Changing an antibody Fv against BolA-like protein 1 from Perkinsus

Target sequence: MSRATYTAILRKVTDRLKPTLINIIDDSAKHASHAPMRGSDRLETHFRVEVVSDGFKGLNRVQRQKLMYSILSEEMDSNPGGTVHALSMSCKTPDEVNNSNH

Starting antibody, numbered sequentially along each chain: VH: EVHLQQSGPELVKPGASVKMSCKTSGYTDTNYFSHWMKQSHGKSLEWIGGIQSMVDYTTYNQKFKVRATLTVGRSSSTAYMDLRSLTSEDSAVYYCVRYVPEGGHAVAVWGAGTTVTVSS VL: DIVLTQSPGSLTVSLGQRATISCRASESVTSYGTSNMHWYQQKPGQSPKLLIYRASNLQFGIPARFNGSGSGTDFALTINPVEADDVATYFCQQTRNGRKTFGGGTKLEIK

Structure prediction before any mutation:
């Protein structure tokens, strides 16, 4: 069905961070039992996002989260038209991923 | 039903500070933004800033950044705004705003507002 | 910040007529093809109520006689037909990059 929020996350994070990996999981169906879905299969409210980017170099975990919230500010449900209520993030550099894979 | 209970009216002198509160009831999720808006009598709204309750992320209107501080008490589901160095231009109603899921939709919930009057 | 200019400042119409309110932004409010322009209704003594989000989308529970249009920097709210319950002040709001600004408001009255 509609994936407007998913598409916005993909476009904005890709443009701003040029990731070597981006994985976006829409978990909204796991939370839909609390509310009826009217005219739509579901709203895009809960996401898990995995991002691997050199754009995170020099940033600690809190700073990376702040950068992601800044990039996705229009998608958050605190803005009209935003749908994202909960956003879980894994934000790493390529070096961090390569070292853990060794 | 989700309800935002804002602190009561404040009458203060120029140069003072006020700390306003906004307590959420009827909703237990701790992962949310709280936003603060100012409305002078008969005028439009001004956005002051927003704070995310789970992480230490704040965003401010530059006009207010020097004099406003947003904080949260996660265990009490309460957002706070401390506004300092008040002048007569700060006399206004101050709203807190929070979005919550309701019936599969994101719904804006507004407090009733805190009236601040600055007079000599 | 993006300055929003509403016109007119006040508007008086008869019941059943069309009311149109304009909002112009000092720069584009578009991000990735999405117009970050919204419309609110505020009645005396009440907090604002969202009517239209992202230029033309009707908020859940809002009557279809409210319609939003526009793109780029020029936006309009149309109420057709105007009903007695529509007496209020109307504000446009932009939220580009998560920074919020509001228009000065338009007071709608019924004659």
């Amino acid at each position: 069905m509609s994936r407007a929020t998913y598409t916005a996350i993909l476009r904005k994070v890709t443009d701003r961070l040029k990731p070597t990996l981006i994985n976006i999981i829409d978990d909204s169906a796991k939370h839909a039992s609390h509310a009826p879905m009217r005219g739509s299969d579901r709203l895009e409210t809960h996401f898990r996002v995995e991002v691997v980017s050199d754009g995170f170099k020099g940033l600690n975990r809190v700073q990376r989260q702040k950068l992601m919230y800044s990039i996705l500010s229009e998608e958050m449900d605190s803005n009209p038209g935003g749908t994202v209520h909960a956003l879980s993030m894994s934000c790493k550099t390529p070096d961090e991923v390569n070292n853990s894979n060794h | 039903e989700v309800h935002l209970q804002q602190s009561g009216p404040e009458l203060v002198k120029p140069g003072a500070s006020v700390k306003m509160s906004c307590k959420t009831s009827g909703y237990t999720d701790t992962n949310y933004f709280s936003h603060w808006m100012k409305q002078s009598h008969g005028k439009s709204l001004e956005w002051i800033g927003g704070i995310q309750s789970m992480v230490d992320y704040t965003t401010y209107n530059q006009k207010f950044k020097v004099r406003a501080t947003l904080t949260v008490g996660r265990s009490s589901s309460t957002a706070y705004m401390d506004l300092r160095s008040l002048t007569s231009e700060d006399s206004a109603v101050y709203y807190c705003v929070r979005y919550v899921p309701e019936g599969g939709h994101a719904v804006a919930v507004w407090g009733a507002g805190t009236t601040v009057t600055v007079s000599s | 910040d993006i300055v929003l200019t509403q016109s007119p400042g006040s508007l008086t119409v008869s019941l059943g007529q069309r009311a149109t309110i304009s909002c112009r932004a000092s720069e584009s409010v578009t991000s990735y093809g999405t117009s970050n322009m919204h419309w609110y209704q505020q009645k005396p003594g009440q907090s604002p109520k969202l009517l239209i989000y992202r230029a033309s989308n009707l908020q859940f529970g809002i009557p279809a006689r409210f319609n939003g249009s526009g793109s780029g920097t020029d936006f309009a709210l149309t109420i057709n037909p105007v009903e007695a319950d529509d007496v209020a002040t109307y504000f446009c709001q932009q939220t580009r990059n998560g920074r919020k600004t509001f228009g000065g408001g338009t007071k709608l009255e019924i004659k």

Every structure and binding outcome here was predicted by computer, and none was measured.

The first variant changed heavy-chain P to Y at position 101, heavy-chain A to K at 106 and light-chain N to R at 36. The proline lay against target H85, the alanine grazed target L43 and D77, and the asparagine hydrogen-bonded to target E74. The variant ranked better and became the baseline. Y101 hydrogen-bonded to target R42 and D77, K106 to the target backbone at D77, N79 and G82, and R36 formed a salt bridge with target E74. Positive side chains plausibly suit these oxygen-rich sites, though the credit is shared.

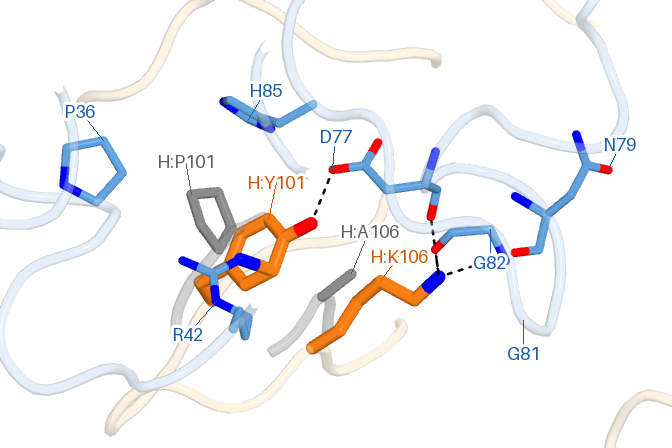
Heavy-chain P101Y and A106K near target R42, D77 and H85, with old side chains gray, new ones orange and target residues blue. Only one of the repeated predictions is pictured each time, with dashes for its possible hydrogen bonds; a bond that most other predictions lack is treated as absent in the text.

Next came heavy-chain Y to D at position 57, which rested on target K66 and Y69, and heavy-chain G to T at 104, whose backbone bonded to target S40. Predicted binding was far weaker. No reliable complex emerged, so losing the ring is only a suspected cause.

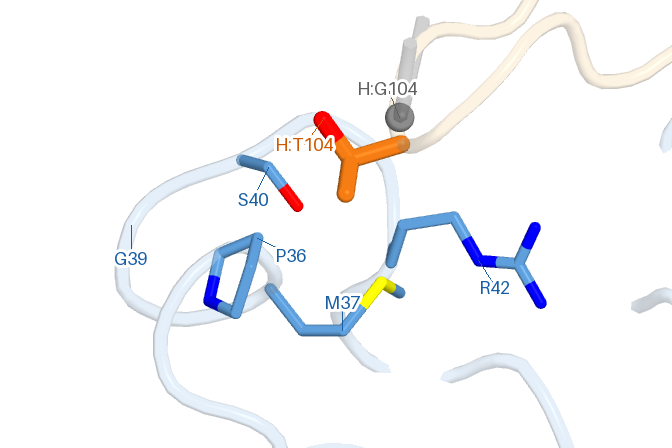
Heavy-chain G104T near target G39, S40 and R42.

Heavy-chain Y to F at position 101, the hydrogen-bond partner of target R42 and D77, was combined with light-chain Y to F at 53, against target P80 and G81, and N to R at 97, whose backbone bonded to target E74. This ranked worse. The light-chain contacts survived, but F101 lost both bonds, suggesting that the hydroxyl mattered.

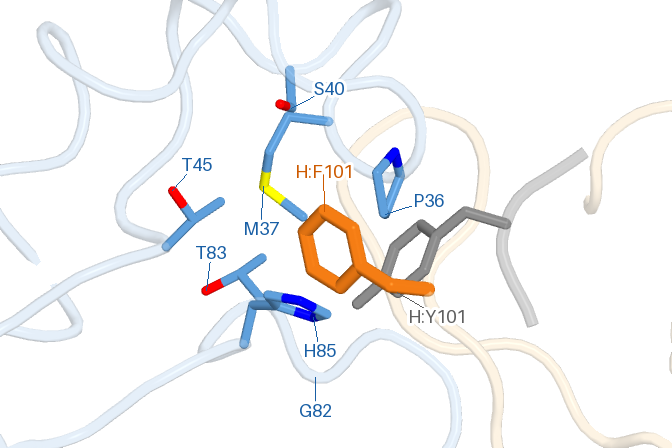
Heavy-chain Y101F near target T45, T83 and H85.

Three tyrosines were then replaced: heavy-chain Y to A at position 57, light-chain Y to N at 32 and light-chain Y to R at 53. They had covered target K66 and Y69; R11, K12 and D15; and P80 and G81, respectively. A much weaker binder was expected. N32 bonded to target R11 and R53 paired with target D41, but these links apparently could not replace three broad rings.

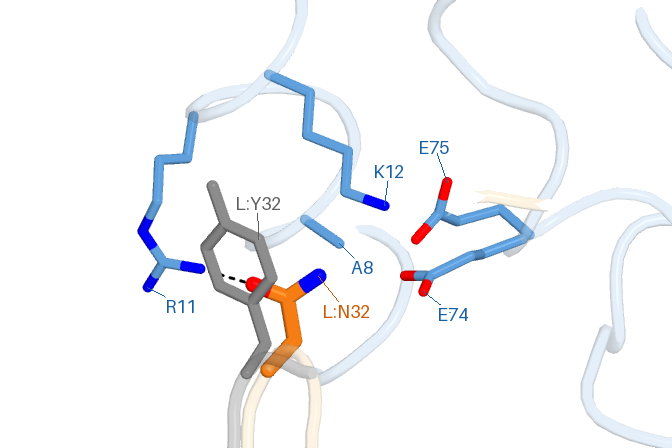
Light-chain Y32N near target A8, R11 and K12.

Another variant changed heavy-chain D to G at position 56, salt-bridged to target K66, and heavy-chain V to K at 107, which had no stable target contact. The pair was predicted to boost binding and joined the baseline. G56 only brushed target K66, K107 made no lasting contact, and the light-chain N97 backbone gained a bond to target S73. The contacts do not readily explain the gain.

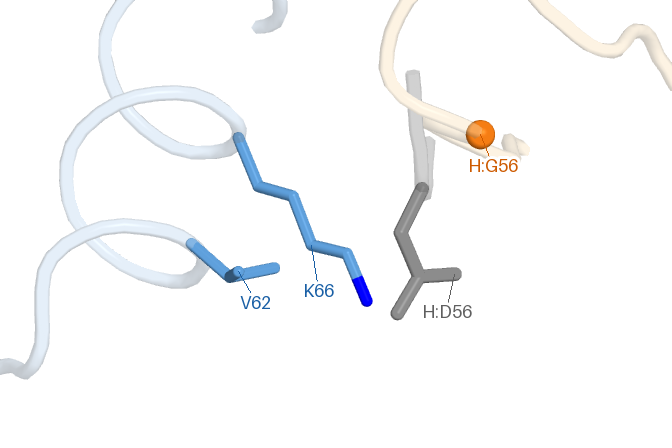
Heavy-chain D56G near target V62 and K66.

Heavy-chain N to L at position 31, whose backbone bonded to target H85, came with light-chain S to F at 31, bonded to target E74, and R to Y at 96, which grazed it. The variant ranked far worse. It gave no dependable structure, though phenylalanine cannot reproduce serine's hydrogen bond.

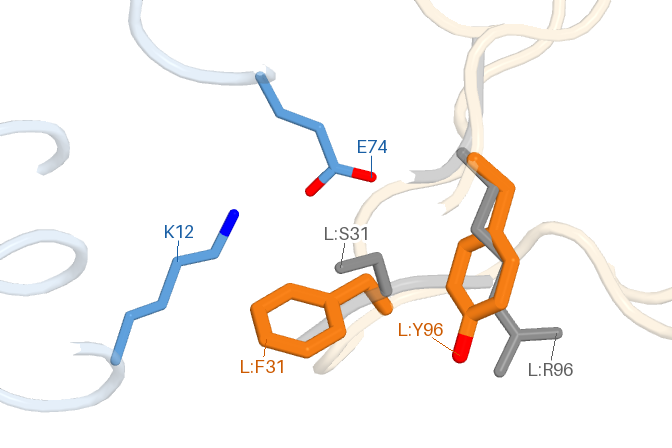
Light-chain S31F and R96Y near target K12 and E74.

Heavy-chain Y to I at position 57 and K to Y at 106 accompanied light-chain Y to E at 32. The old residues had engaged target K66, Y69 and S70; the target backbone at D77, N79 and G82; and target R11, K12 and D15, respectively. This was expected to hurt badly. The antibody shifted, I57 still met target K66 and Y69, and E32 paired with target R11. Y106 lacked lysine's backbone bonds, one likely cost.

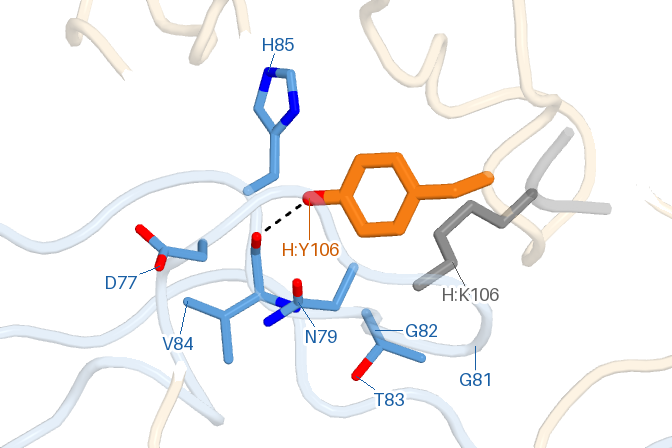
Heavy-chain K106Y near target D77, G82 and T83.

Larger residues entered through heavy-chain V to W at position 55, against target Y69, heavy-chain G to Y at 104, skimming target G39, S40 and R42, and light-chain N to K at 97, backbone-bonded to target S73 and E74. Predicted binding was weaker. W55 added target V62 and Q65, and Y104 reached target H31 and A32, but the antibody moved and lost hydrogen bonds to target S73, S78 and H85. The bulk may have displaced it.

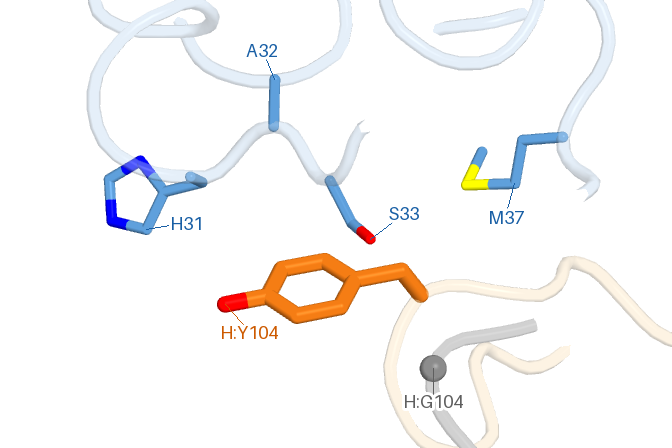
Heavy-chain G104Y near target H31 and A32.

Light-chain S to F at position 31 and R to K at 36 altered a hydrogen bond and a salt bridge, both to target E74. The pair was predicted to diminish binding sharply. No trustworthy complex formed. Lysine keeps the charge, and F31 had featured in an earlier large loss, so suspicion falls on the phenylalanine.

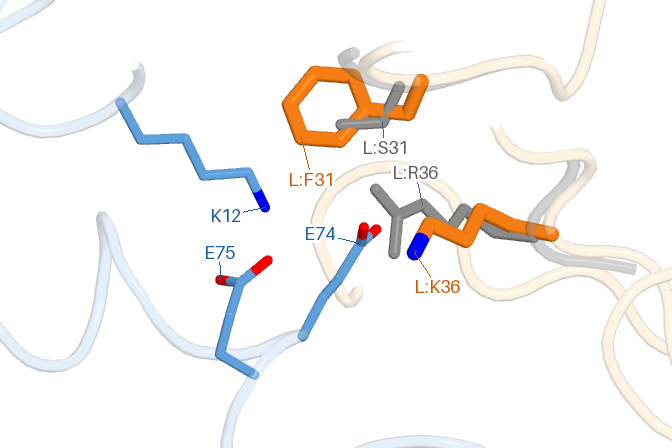
Light-chain R36K and S31F near target K12 and E74.

Heavy-chain Y to F at position 101, bonded to target D77, was next paired with light-chain Y to D at 32, which lay on target R11 and K12 and bonded to D15. The variant ranked worse. F101 lost its hydrogen bond, while D32 paired with target R11 but approached target E75, where repulsion may have offset the attraction.

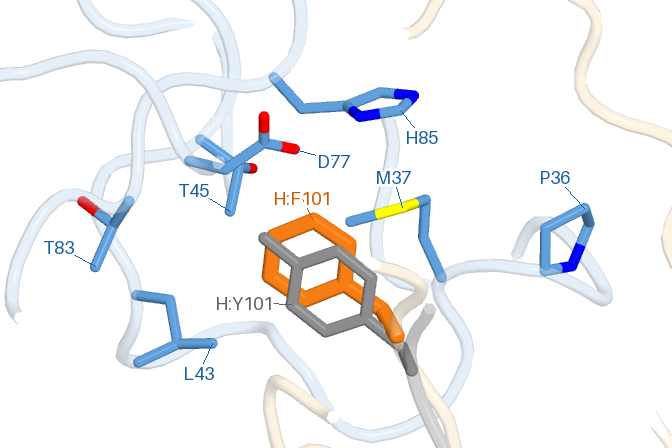
Heavy-chain Y101F near target M37, D77 and H85.

Heavy-chain F to L at position 33, against target Y69, M76 and S78, and Y to F at 99, against target D77 and S78, were tried together. With them came light-chain Y to D at 32, on target R11, K12 and D15, and Y to E at 53, on target P80 and G81. The set was expected to hurt. L33 kept only faint contacts, F99 moved toward target P80, E53 bonded to the target G81 backbone, and D32 again sat between opposite charges. Lost aromatic surface probably contributed.

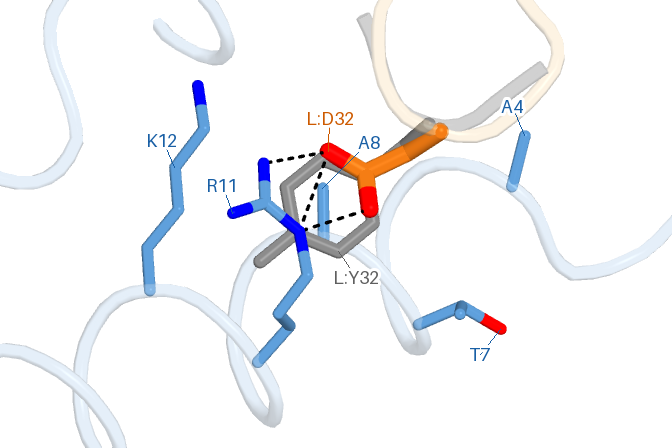
Light-chain Y32D near target A8 and R11.

Four light-chain changes followed: S to R at position 31 and R to H at 36, both partners of target E74; Y to F at 32, on target R11, K12 and D15; and K to H at 100, bonded to target N79. Predicted binding was essentially unchanged, and the baseline stayed. All four lost their hydrogen bonds or salt bridges, though F32 still covered target R11 and K12, and H36 touched target E74. Those polar links seem dispensable in this combination, perhaps because heavy-chain Y99 gained contact with target N79 and P80.

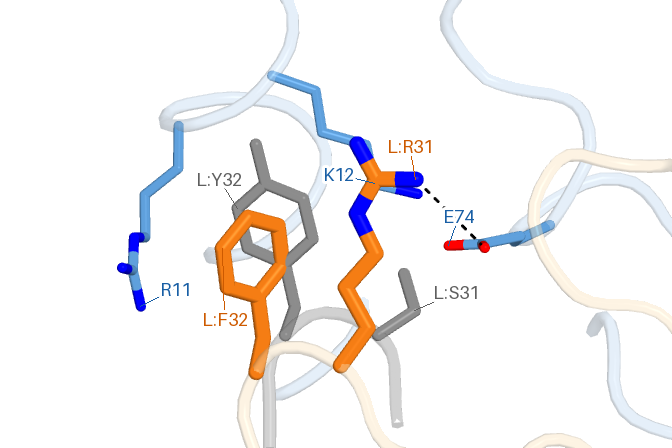
Light-chain Y32F and S31R near target R11, K12 and E74.

Heavy-chain D to L at position 29, bonded to target H85, and G to N at 103, without stable contact, joined light-chain Y to D at 32, on target R11, K12 and D15, and T to A at 95, grazing target E74, N79 and P80. A weaker binder was expected. L29 lost contact, and N103 and A95 touched little. D32 paired with target R11 and K12 but neared E74 and E75, so this mixed-charge patch may prefer a neutral ring.

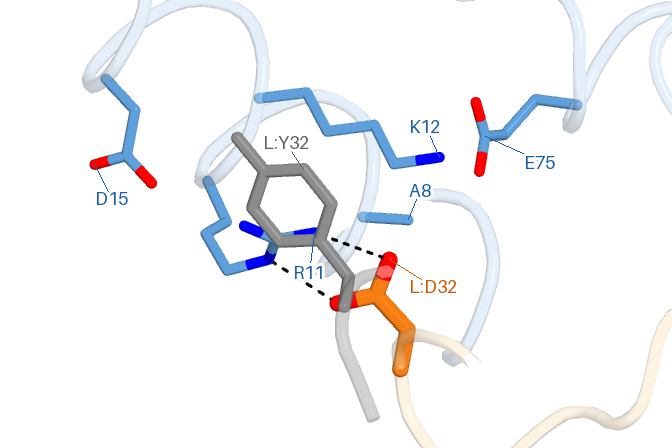
Light-chain Y32D near target R11, K12 and E75.

Light-chain K to F at position 100 replaced a hydrogen-bond partner of target N79. Alongside came three changes without steady target contact: heavy-chain S to M at 34, heavy-chain M to K at 54 and light-chain Q to A at 59. The variant ranked better, and all four were carried forward. F100 settled against target N79 and P80, heavy-chain Y99 also met P80, and heavy-chain Y101 bonded to the target G82 backbone. Aromatic rings stack well on proline, a plausible explanation, although the other three changes may have acted indirectly.

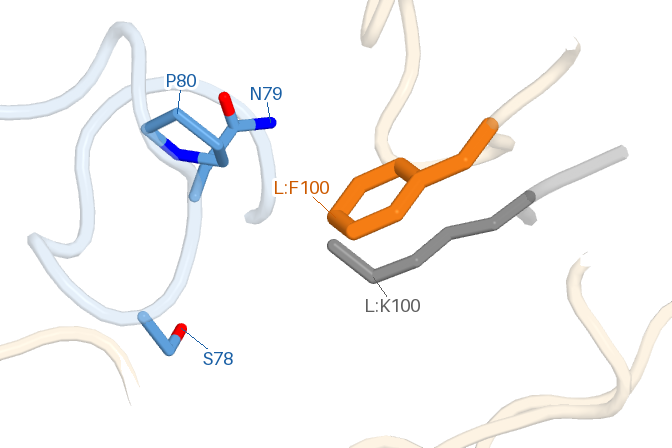
Light-chain K100F near target S78, N79 and P80.

Heavy-chain G to A at position 104, skimming target R38, D41 and R42, was then paired with light-chain F to T at 100, against target N79 and P80. Predicted binding was weaker. A104 kept the same faint contacts, whereas T100 lost its hold and light-chain T95 lost its bonds to target N79, pointing to the ring's value.

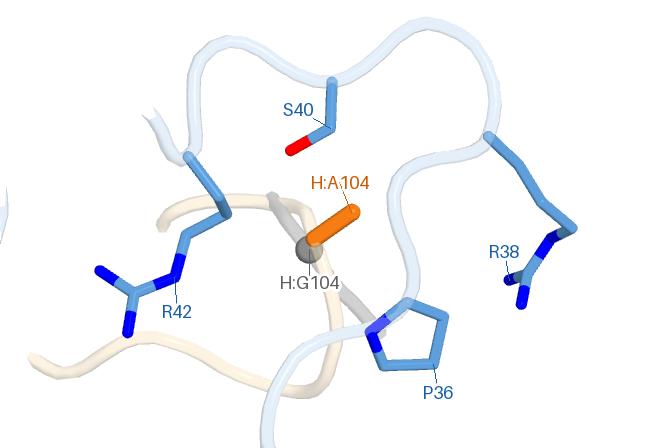
Heavy-chain G104A near target R38, S40 and R42.

Heavy-chain Y to R at position 57, on target K66, Y69 and S70, and G to V at 104, near target R42, came with light-chain Y to F at 32, on target A8, R11 and K12, and F to V at 100, on target N79 and P80. This ranked far worse. Without a credible complex the cause was unclear, but two rings were gone and F32 had been tolerated earlier.

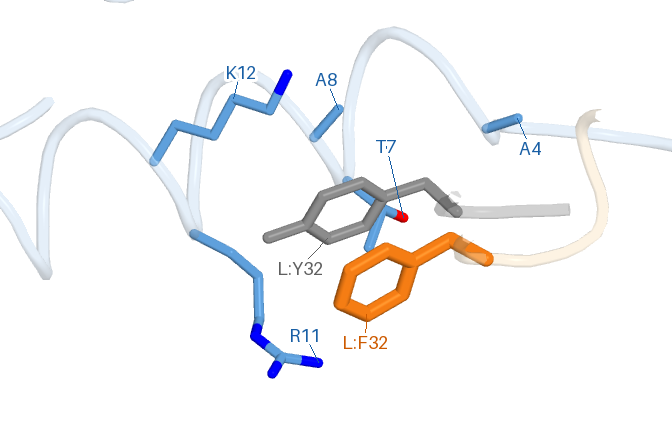
Light-chain Y32F near target A8, R11 and K12.

Heavy-chain Y to F at position 101 and light-chain S to V at 31 removed hydroxyls bonded to the target G82 backbone and target E74, respectively. They were predicted to diminish binding. F101 lay against target L43 and T83, and V31 only grazed target E74. Every variant carrying F101 had ranked worse, which implicates that hydroxyl without isolating it.

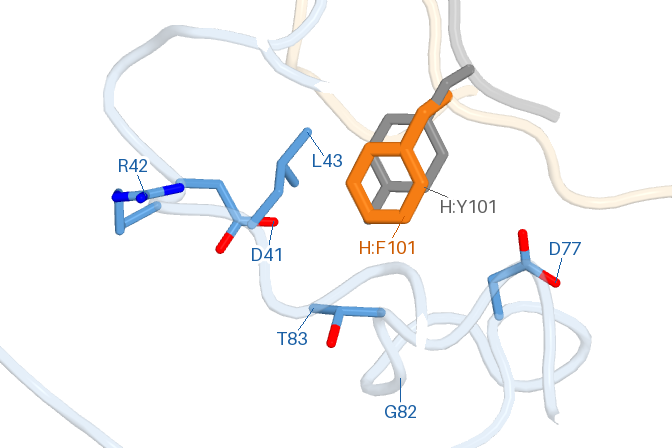
Heavy-chain Y101F near target L43, G82 and T83.

Heavy-chain Y to S at position 57, on target K66, Y69 and S70, was combined with light-chain Y to H at 53, bonded to target D41. The result was expected to be a far weaker binder. S57 merely brushed target K66, and H53 target P80. All replacements of Y57 had accompanied large losses, suggesting that this helix needs the ring, although none was tested alone.

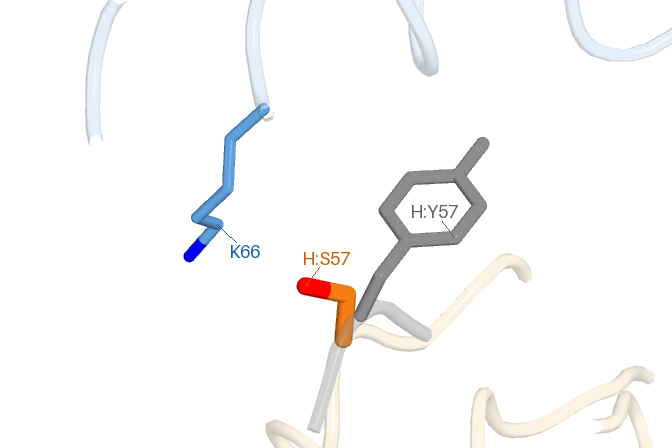
Heavy-chain Y57S near target K66.

The best design, which ranked far better than the start, carried heavy-chain S34M, M54K, D56G, P101Y, A106K and V107K, and light-chain N36R, Q59A and K100F.

Its sequence: VH: EVHLQQSGPELVKPGASVKMSCKTSGYTDTNYFMHWMKQSHGKSLEWIGGIQSKVGYTTYNQKFKVRATLTVGRSSSTAYMDLRSLTSEDSAVYYCVRYVYEGGHKKAVWGAGTTVTVSS VL: DIVLTQSPGSLTVSLGQRATISCRASESVTSYGTSRMHWYQQKPGQSPKLLIYRASNLAFGIPARFNGSGSGTDFALTINPVEADDVATYFCQQTRNGRFTFGGGTKLEIK

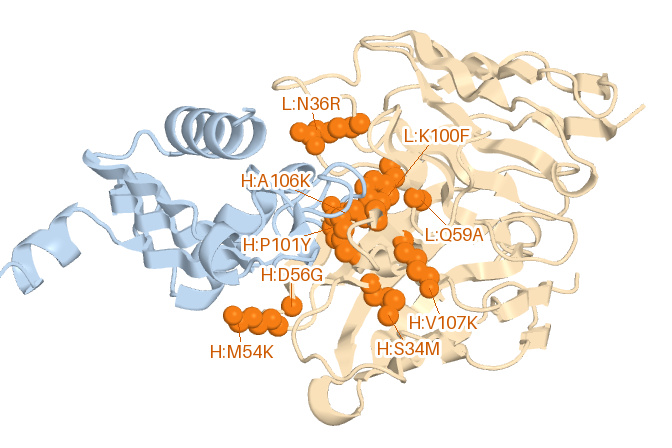
The final complex, with the target pale blue, the antibody pale orange and changed side chains as orange spheres.

For this target, the predictions favor aromatic rings at three sites: heavy-chain Y57 on the helix bearing target K66 and Y69, light-chain F100 with heavy-chain Y99 around target P80, and light-chain Y32 over target R11 and K12. They also favor hydrogen-bond donors facing the target loop from D77 to G82, namely the heavy-chain Y101 hydroxyl and K106 amine. Light-chain S31 and R36 suit acidic target E74, though those links appeared more negotiable.

The predictions argue against replacing heavy-chain Y57, dropping the Y101 hydroxyl or enlarging heavy-chain G104, and against phenylalanine at light-chain 31 or an acid at light-chain 32. Because changes always came in groups, each preference remains an inference.